# Mutations at the interface of a nanobody and a staphylococcal regulator

The target was a *Staphylococcus* regulator, or possibly one domain of it: MDNKQVLNVESIFYYESNRKKIISELKKQHSLKLNDILFLYHLKSTNSRRISLHKVKQSIDFSLMEIHKSLTTLTEKNMAELLKSFDSIQKNVLGSN

The starting binder was a 125-residue nanobody: DVQLVESGGGLVQPGGSLRLSCAASGRTRLINEMGWFRQAPGKEREFVVAISRDGSTHDAVSLEGRFTISRDNAKNTVYLQINSLRPEDTAVYYCASAPVELGPDSYEPEWFLYWGQGTLVTVSS

Co-folded model of the target and the binder:
Amino acid sequence: MDNKQVLNVESIFYYESNRKKIISELKKQHSLKLNDILFLYHLKSTNSRRISLHKVKQSIDFSLMEIHKSLTTLTEKNMAELLKSFDSIQKNVLGSN
Amino acid sequence: DVQLVESGGGLVQPGGSLRLSCAASGRTRLINEMGWFRQAPGKEREFVVAISRDGSTHDAVSLEGRFTISRDNAKNTVYLQINSLRPEDTAVYYCASAPVELGPDSYEPEWFLYWGQGTLVTVSS
């Protein structure tokens, strides 16, 4: 994020466009569902190996069942590798704009 | 999937000690947190103690350090040492696991996906 953050309509659409590109690429490369990607993004943003599941539930409004399914999916697909891929995709998308 | 099997429950006198075991099998890659819960008759399951894949432990403050968890990685087994047993420790003790290492606010039953069948500990006065 830039040091000067202005949250207006134009900024929201710019970031939403980049969000869509990142989501599309993650779906293509890893066969993840939208809920898995939103979960993965939350984990990336917390900068912690240890997961506060109460904070996850508060942040993304997932049901307990959805959280459990995403945890299993992300763990089976190797969460560390997915996070690295997320970073690479994010850099490519933001760098090509 | 993950399977968890507890053993070691039984009848003990107040002030005594007991050691429970929980052997894990199956898809052990999905085990990143292992721990113990207990449920007394008519009460909800409550957290006792857990150990993360990195070896760090977390215990319920109200248990005053009387419960110690340890792990044997070669056997995929965790142990619960219970000391200074009291009648209120009477409960079914459940082994449980989670697929991620948990933050300290997340040691609740709903975040543990895999459960053993439980082993009964009875402390008679």
């Amino acid at each position: 994020m830039d040091n000067k953050q202005v949250l207006n309509v134009e900024s929201i659409f710019y970031y939403e466009s980049n969000r869509k590109k990142i989501i599309s690429e993650l779906k293509k490369q890893h066969s993840l569902k939208l809920n898995d990607i939103l979960f993965l993004y939350h984990l990336k943003s917390t900068n912690s190996r240890r997961i506060s599941l109460h904070k996850v539930k508060q942040s993304i409004d997932f049901s307990l069942m959805e959280i459990h399914k995403s945890l299993t999916t992300l763990t089976e697909k190797n969460m560390a590798e997915l996070l690295k891929s997320f970073d690479s995709i994010q850099k490519n998308v933001l760098g090509s704009n | 999937d993950v399977q968890l099997v507890e053993s070691g429950g039984g009848l003990v006198q107040p002030g005594g000690s007991l050691r429970l075991s929980c052997a894990a099998s199956g898809r052990t890659r999905l085990i990143n947190e292992m721990g113990w819960f207990r449920q007394a008759p008519g009460k909800e399951r409550e957290f006792v103690v857990a150990i993360s894949r990195d070896g760090s432990t977390h215990d319920a403050v109200s248990l005053e350090g009387r419960f110690t968890i340890s792990r044997d990685n070669a056997k995929n087994t965790v142990y619960l040492q219970i000391n200074s047993l009291r009648p209120e420790d009477t409960a079914v003790y459940y082994c449980a696991s989670a697929p991620v290492e948990l933050g300290p606010d997340s040691y609740e039953p709903e975040w543990f996906l895999y459960w053993g069948q439980g082993t009964l500990v009875t402390v008679s006065s």

The site combined a target loop (R49, R50, I51, S52) with a helical surface including L53, L64, I67, H68, L71 and T75. The binder's CDR3 ran across both, while CDR1 and CDR2 converged on target R50 and CDR1 also reached T75 and E76. Numbering is sequential along each chain, not by an antibody scheme.

All structures and binding changes came from a computational model assessing predicted interfaces, and none was measured. Each mutant was compared with its parent, the best design up to that point.

## E101P and E110D

The CDR3 mutant E101P/E110D came out ahead in the prediction and became the parent. Proline gave up a salt bridge to target R49 but kept the contact with R50 and the backbone hydrogen bonding to I51. D110, like glutamate, met target L64 and H68, while binder P99 lost its backbone hydrogen bond to T75. The contacts did not explain the gain, though proline may have stiffened the loop usefully.

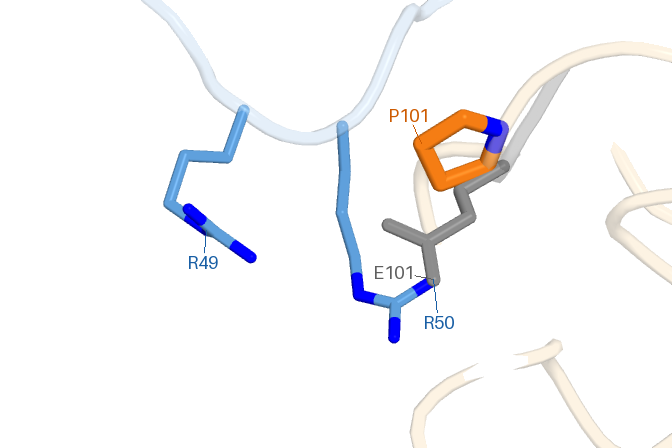
E101P beside target R49 and R50, with the old side chain gray, the new one orange and target residues blue. Dashes in these pictures mark polar contacts in a single prediction; a bond that most other predictions lack is treated as absent in the text.

## D54Y and P99H

Together, D54Y and P99H were predicted to be severely damaging. In the parent, binder D54 in CDR2 formed a salt bridge with target R50, and P99 in CDR3 rested against T75. The mutant could not be placed reliably, so lost charge and added bulk were only candidate causes.

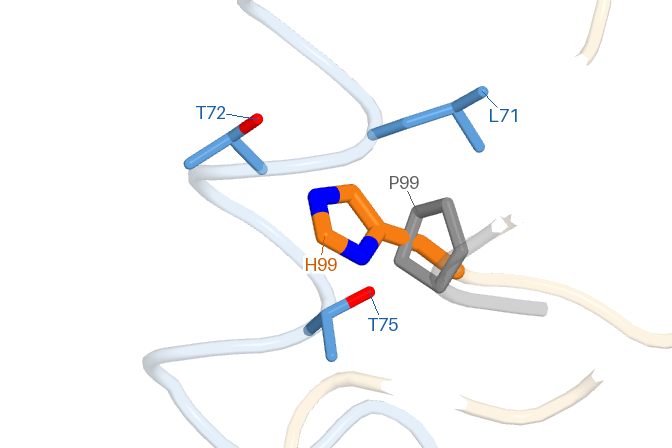
P99H with target L71, T72 and T75.

## G103L and Y114W

With G103L and Y114W in CDR3, predicted binding was weaker. Leucine kept glycine's backbone pairing with target I51 and added contacts with R50, I51 and S52. Binder Y114 had grazed target T72, whereas tryptophan found no lasting partner. The extra contacts brought no net benefit, perhaps because leucine crowded the target loop.

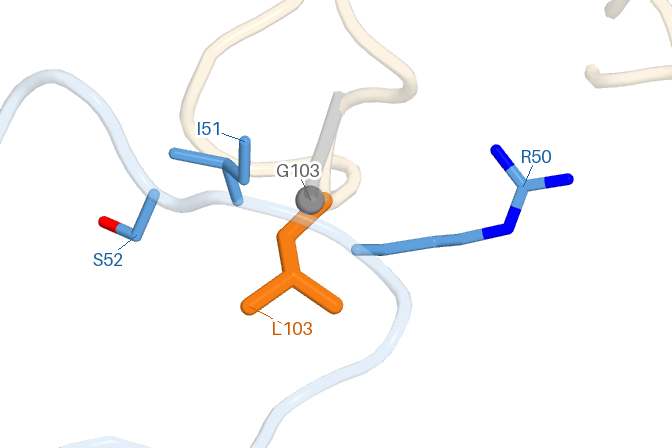
G103L with target R50, I51 and S52.

## P101W and S106L

The CDR3 pair P101W and S106L gave a large predicted loss. Binder P101 had lain against target R50, and S106 had hydrogen-bonded to the backbone of L53. Both replacements were bulkier, and leucine has no hydroxyl, but no dependable structure emerged to show what had changed.

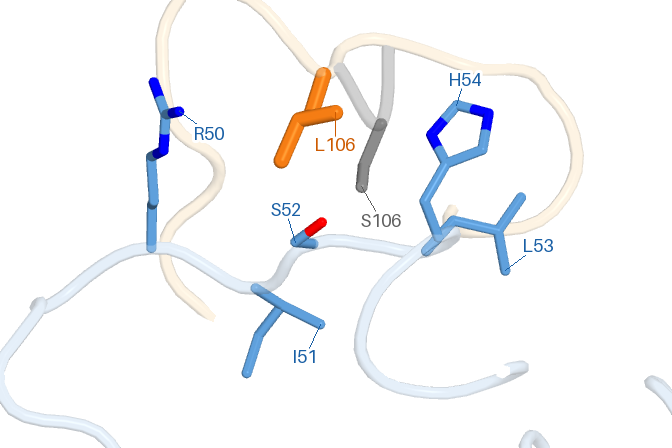
S106L near target R50, I51, S52, L53 and H54.

## W111F

W111F was computed to be favorable and was carried forward. This CDR3 tryptophan had touched target L53, K57, L64 and I67. Phenylalanine kept L53 and L64, left K57 and I67, and reached H54. Since the mutation came alone, the gain was its own, possibly because the smaller ring sat more comfortably on this largely hydrophobic patch.

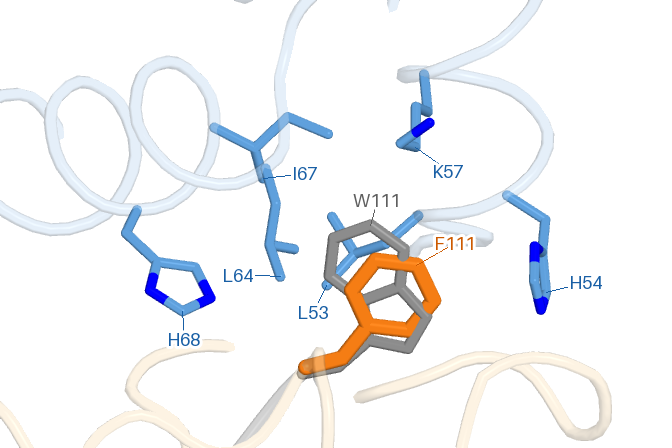
W111F among target L53, H54, K57, L64, I67 and H68.

## S106G

On its own, S106G fell far behind in the prediction. The CDR3 serine's hydrogen bond to the backbone of target L53 disappeared, and glycine made no stable contact. A small hydroxyl side chain thus appeared to anchor the loop here, although glycine's flexibility may have added to the cost.

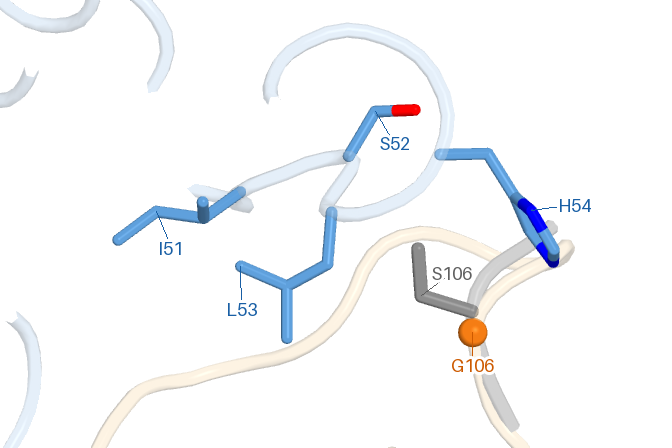
S106G beside target I51, S52, L53 and H54.

## L102R and E108K

Combining L102R with E108K in CDR3 was computed to be strongly unfavorable. Binder L102 had contacted target L53 and made a backbone hydrogen bond to R50, while E108 had leaned on and hydrogen-bonded to H54. The mutant's placement was uncertain, but added positive charge plausibly suited a site bearing R49 and R50 poorly.

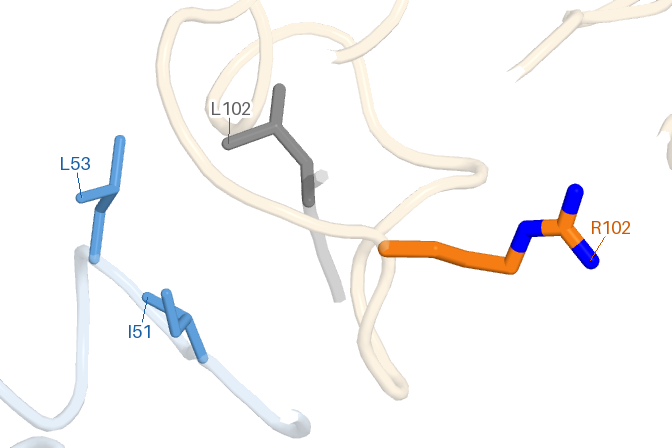
L102R near target I51 and L53.

## R29Y and S52P

R29Y in CDR1 and S52P in CDR2 produced a predicted loss. Tyrosine settled against target E76, which arginine had only brushed. Proline touched target R50 but could not replace serine's hydrogen bond. Binder D54 and S56 also lost their bonds to R50, and new ones from D59 and Y107 apparently did not compensate.

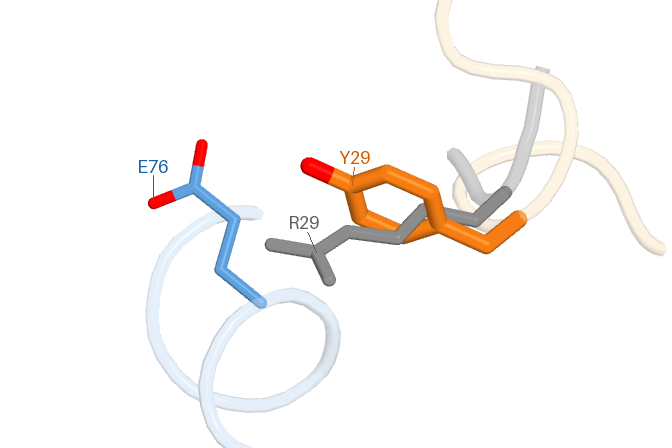
R29Y beside target E76.

## S106R and L113W

For the CDR3 mutant S106R/L113W, predicted binding was much weaker. Binder S106 had bonded to the target L53 backbone, and L113 had lain against H68 and L71. No trustworthy arrangement was found. Losing the serine again might have sufficed, which left the effect of tryptophan unknown.

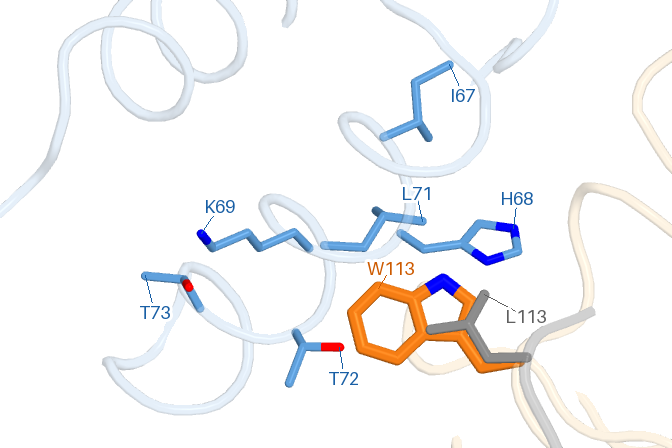
L113W laid onto the parent's pose, with target I67, H68, K69, L71, T72 and T73.

## L30T and S52D

L30T in CDR1, paired with S52D in CDR2, came out behind in the prediction. The shorter threonine kept target T75 but lost E76. Aspartate replaced serine's hydrogen bond with salt bridges to target R49 and R50, yet binder D54 and S56 lost their hold on R50. The new charge seemed to displace existing interactions rather than add to them.

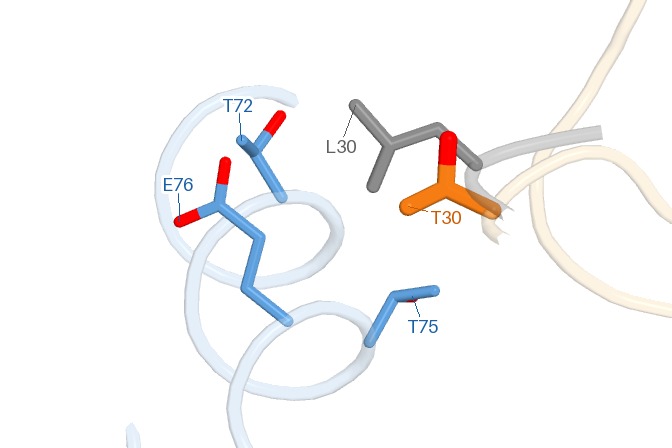
L30T with target T72, T75 and E76.

## G103A and D110V

G103A and D110V in CDR3 were predicted to be advantageous, and this mutant became the parent. Alanine preserved the backbone pairing with target I51 and added contact with S52. Valine retained L64 and the backbone hydrogen bond to H68, and now also nestled against I67 and H68. Small nonpolar groups plausibly fitted both places, though neither mutation could be credited alone.

Elsewhere, binder S106, Y107 and F111 gained contacts with target S52, R50 and I51, respectively. Binder R27 and L30 released target E76, and V100 left L71.

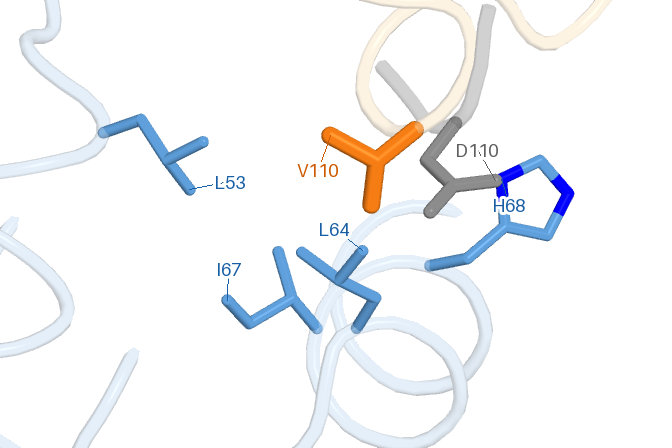
D110V with target L53, L64, I67 and H68, the old binder laid onto the new pose.

## P101G and Y107K

The CDR3 mutations P101G and Y107K were computed to be highly unfavorable. Glycine kept the backbone pairing with target I51 but lost proline's contact with R50, and lysine did not replace tyrosine's hydrogen bond to R50. Binder V100 regained target L71, but a looser loop and a weaker grip on the arginine probably outweighed this.

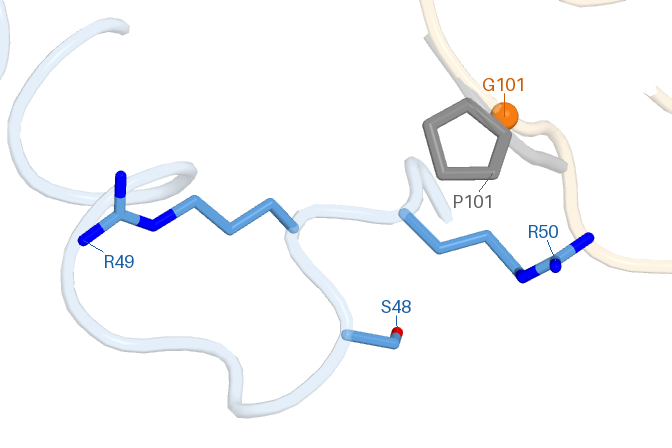
P101G near target S48, R49 and R50.

## P101L and F111P

P101L with F111P, both in CDR3, weakened predicted binding. Leucine reproduced proline's contacts with target R50 and I51. Binder F111 had spanned target I51, L53 and L71, whereas proline reached only L53. Despite small shifts in neighboring contacts, reduced hydrophobic coverage was a likely cause, alongside altered loop rigidity.

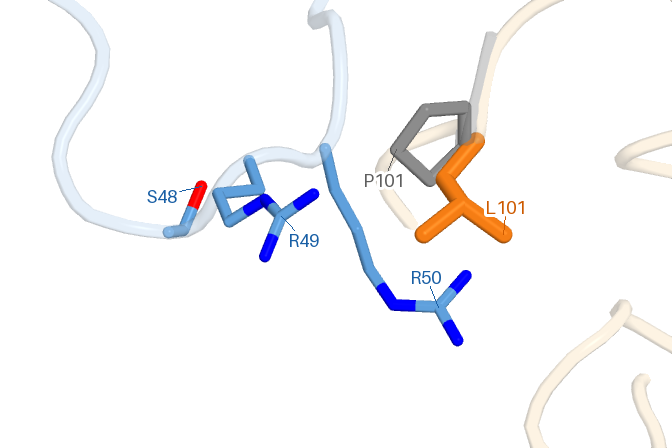
P101L near target S48, R49 and R50.

## S52D and F112Y

S52D in CDR2 and F112Y in CDR3 led to a steep predicted loss. Aspartate again formed salt bridges with target R49 and R50, while binder D54 switched from R50 to R49 and S56 lost its hydrogen bond. Tyrosine, like phenylalanine, only skimmed target H68. Suspicion therefore fell on the rearrangement around R50, although S52D was never tested alone.

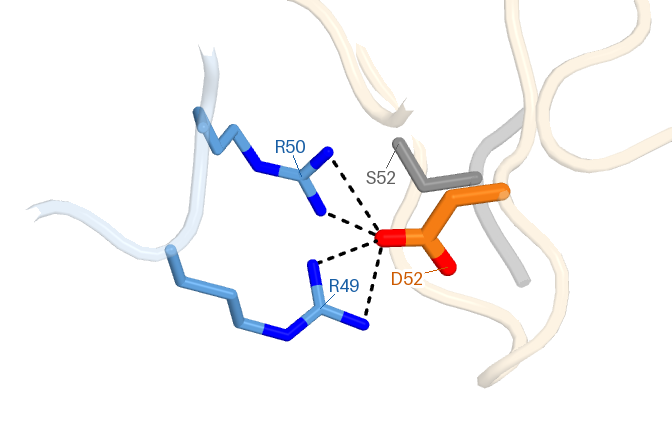
S52D beside target R49 and R50.

## S56N

S56N was predicted to be tolerated, with essentially no change, and the parent was retained. The CDR2 serine had hydrogen-bonded to target R50, which asparagine scarcely reached. This particular bond therefore seemed dispensable.

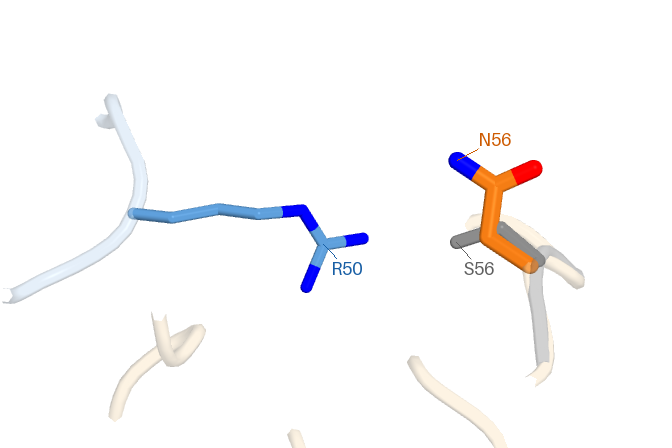
S56N beside target R50.

## Y114V

Y114V left predicted binding about level and was not adopted. The CDR3 tyrosine had only a glancing contact with target T75, and valine had no steady one. Binder V100 gained target L71, while L30 lost T75 and L113 lost T72. Position 114 appeared peripheral.

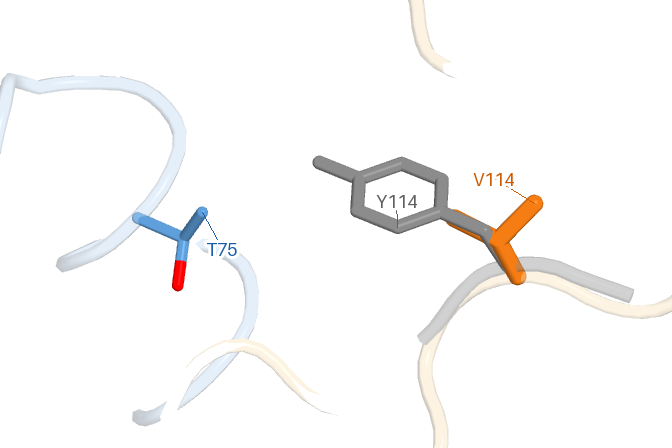
Y114V near target T75.

## D54T and D105N

D54T in CDR2 and D105N in CDR3 came out far behind in the prediction. Threonine lost the salt bridge to target R50, binder S52 and S56 lost their bonds to it too, and F111 left L71. Asparagine gained hydrogen bonds to target S52 and H54, where aspartate had hardly engaged. These apparently could not offset the loss of CDR2's hold on R50.

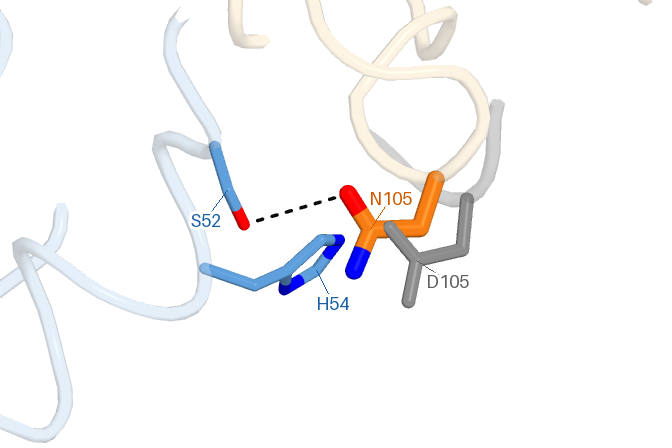
D105N with target S52 and H54.

## V100T and Y107S

The CDR3 combination V100T/Y107S was predicted to be very damaging. Binder V100 had rested against target I51 and M79, and Y107 had hydrogen-bonded to R50. The mutant had no reliable modelled position. Threonine may have been too polar for that hydrophobic spot, or serine too short to reach the arginine.

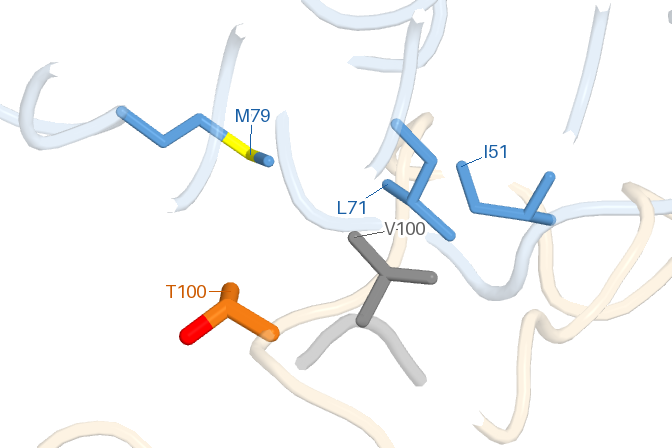
V100T laid onto the parent's pose, with target I51, L71 and M79.

## The resulting design

The best design carried E101P, G103A, E110V (by way of aspartate) and W111F, all in CDR3. It came out far ahead of the start in the prediction, with a confidently modelled interface.

Its sequence was: DVQLVESGGGLVQPGGSLRLSCAASGRTRLINEMGWFRQAPGKEREFVVAISRDGSTHDAVSLEGRFTISRDNAKNTVYLQINSLRPEDTAVYYCASAPVPLAPDSYEPVFFLYWGQGTLVTVSS

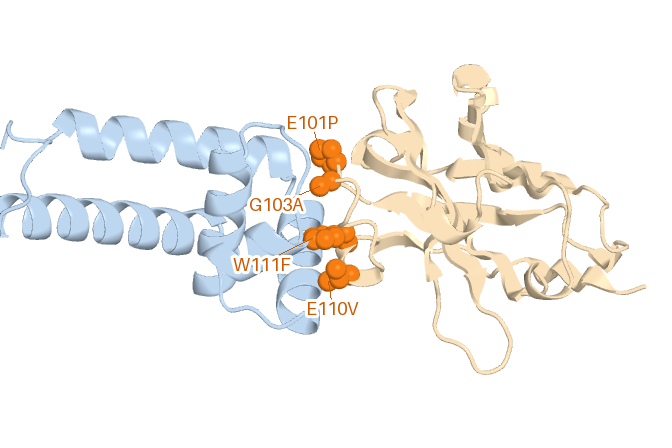
The final complex, with the target pale blue, the binder pale orange and the side chains that differ from the start as orange spheres.

## What the target asks of a binder

At the target loop, the predictions favored surrounding R50 with acidic binder residues at 33 and 54 and hydroxyl groups from S52 and Y107, with S56 less important. They also favored backbone pairing with target I51, supported by proline at binder position 101 and alanine at 103, and a serine at 106 bonding to the target L53 backbone.

On the hydrophobic surface, the favored binder side chains were nonpolar and moderate in size: V100 against target I51 and M79, V110 against L64, I67 and H68, F111 against I51, L53 and L71, and P99 and L113 against L71 and T75.

The predictions argued against replacing binder S106, disturbing S52 or D54 even to gain salt bridges, and adding bulk or positive charge to CDR3 near the target loop. Most of this evidence came from paired mutations, so it applied more firmly to combinations than to single residues.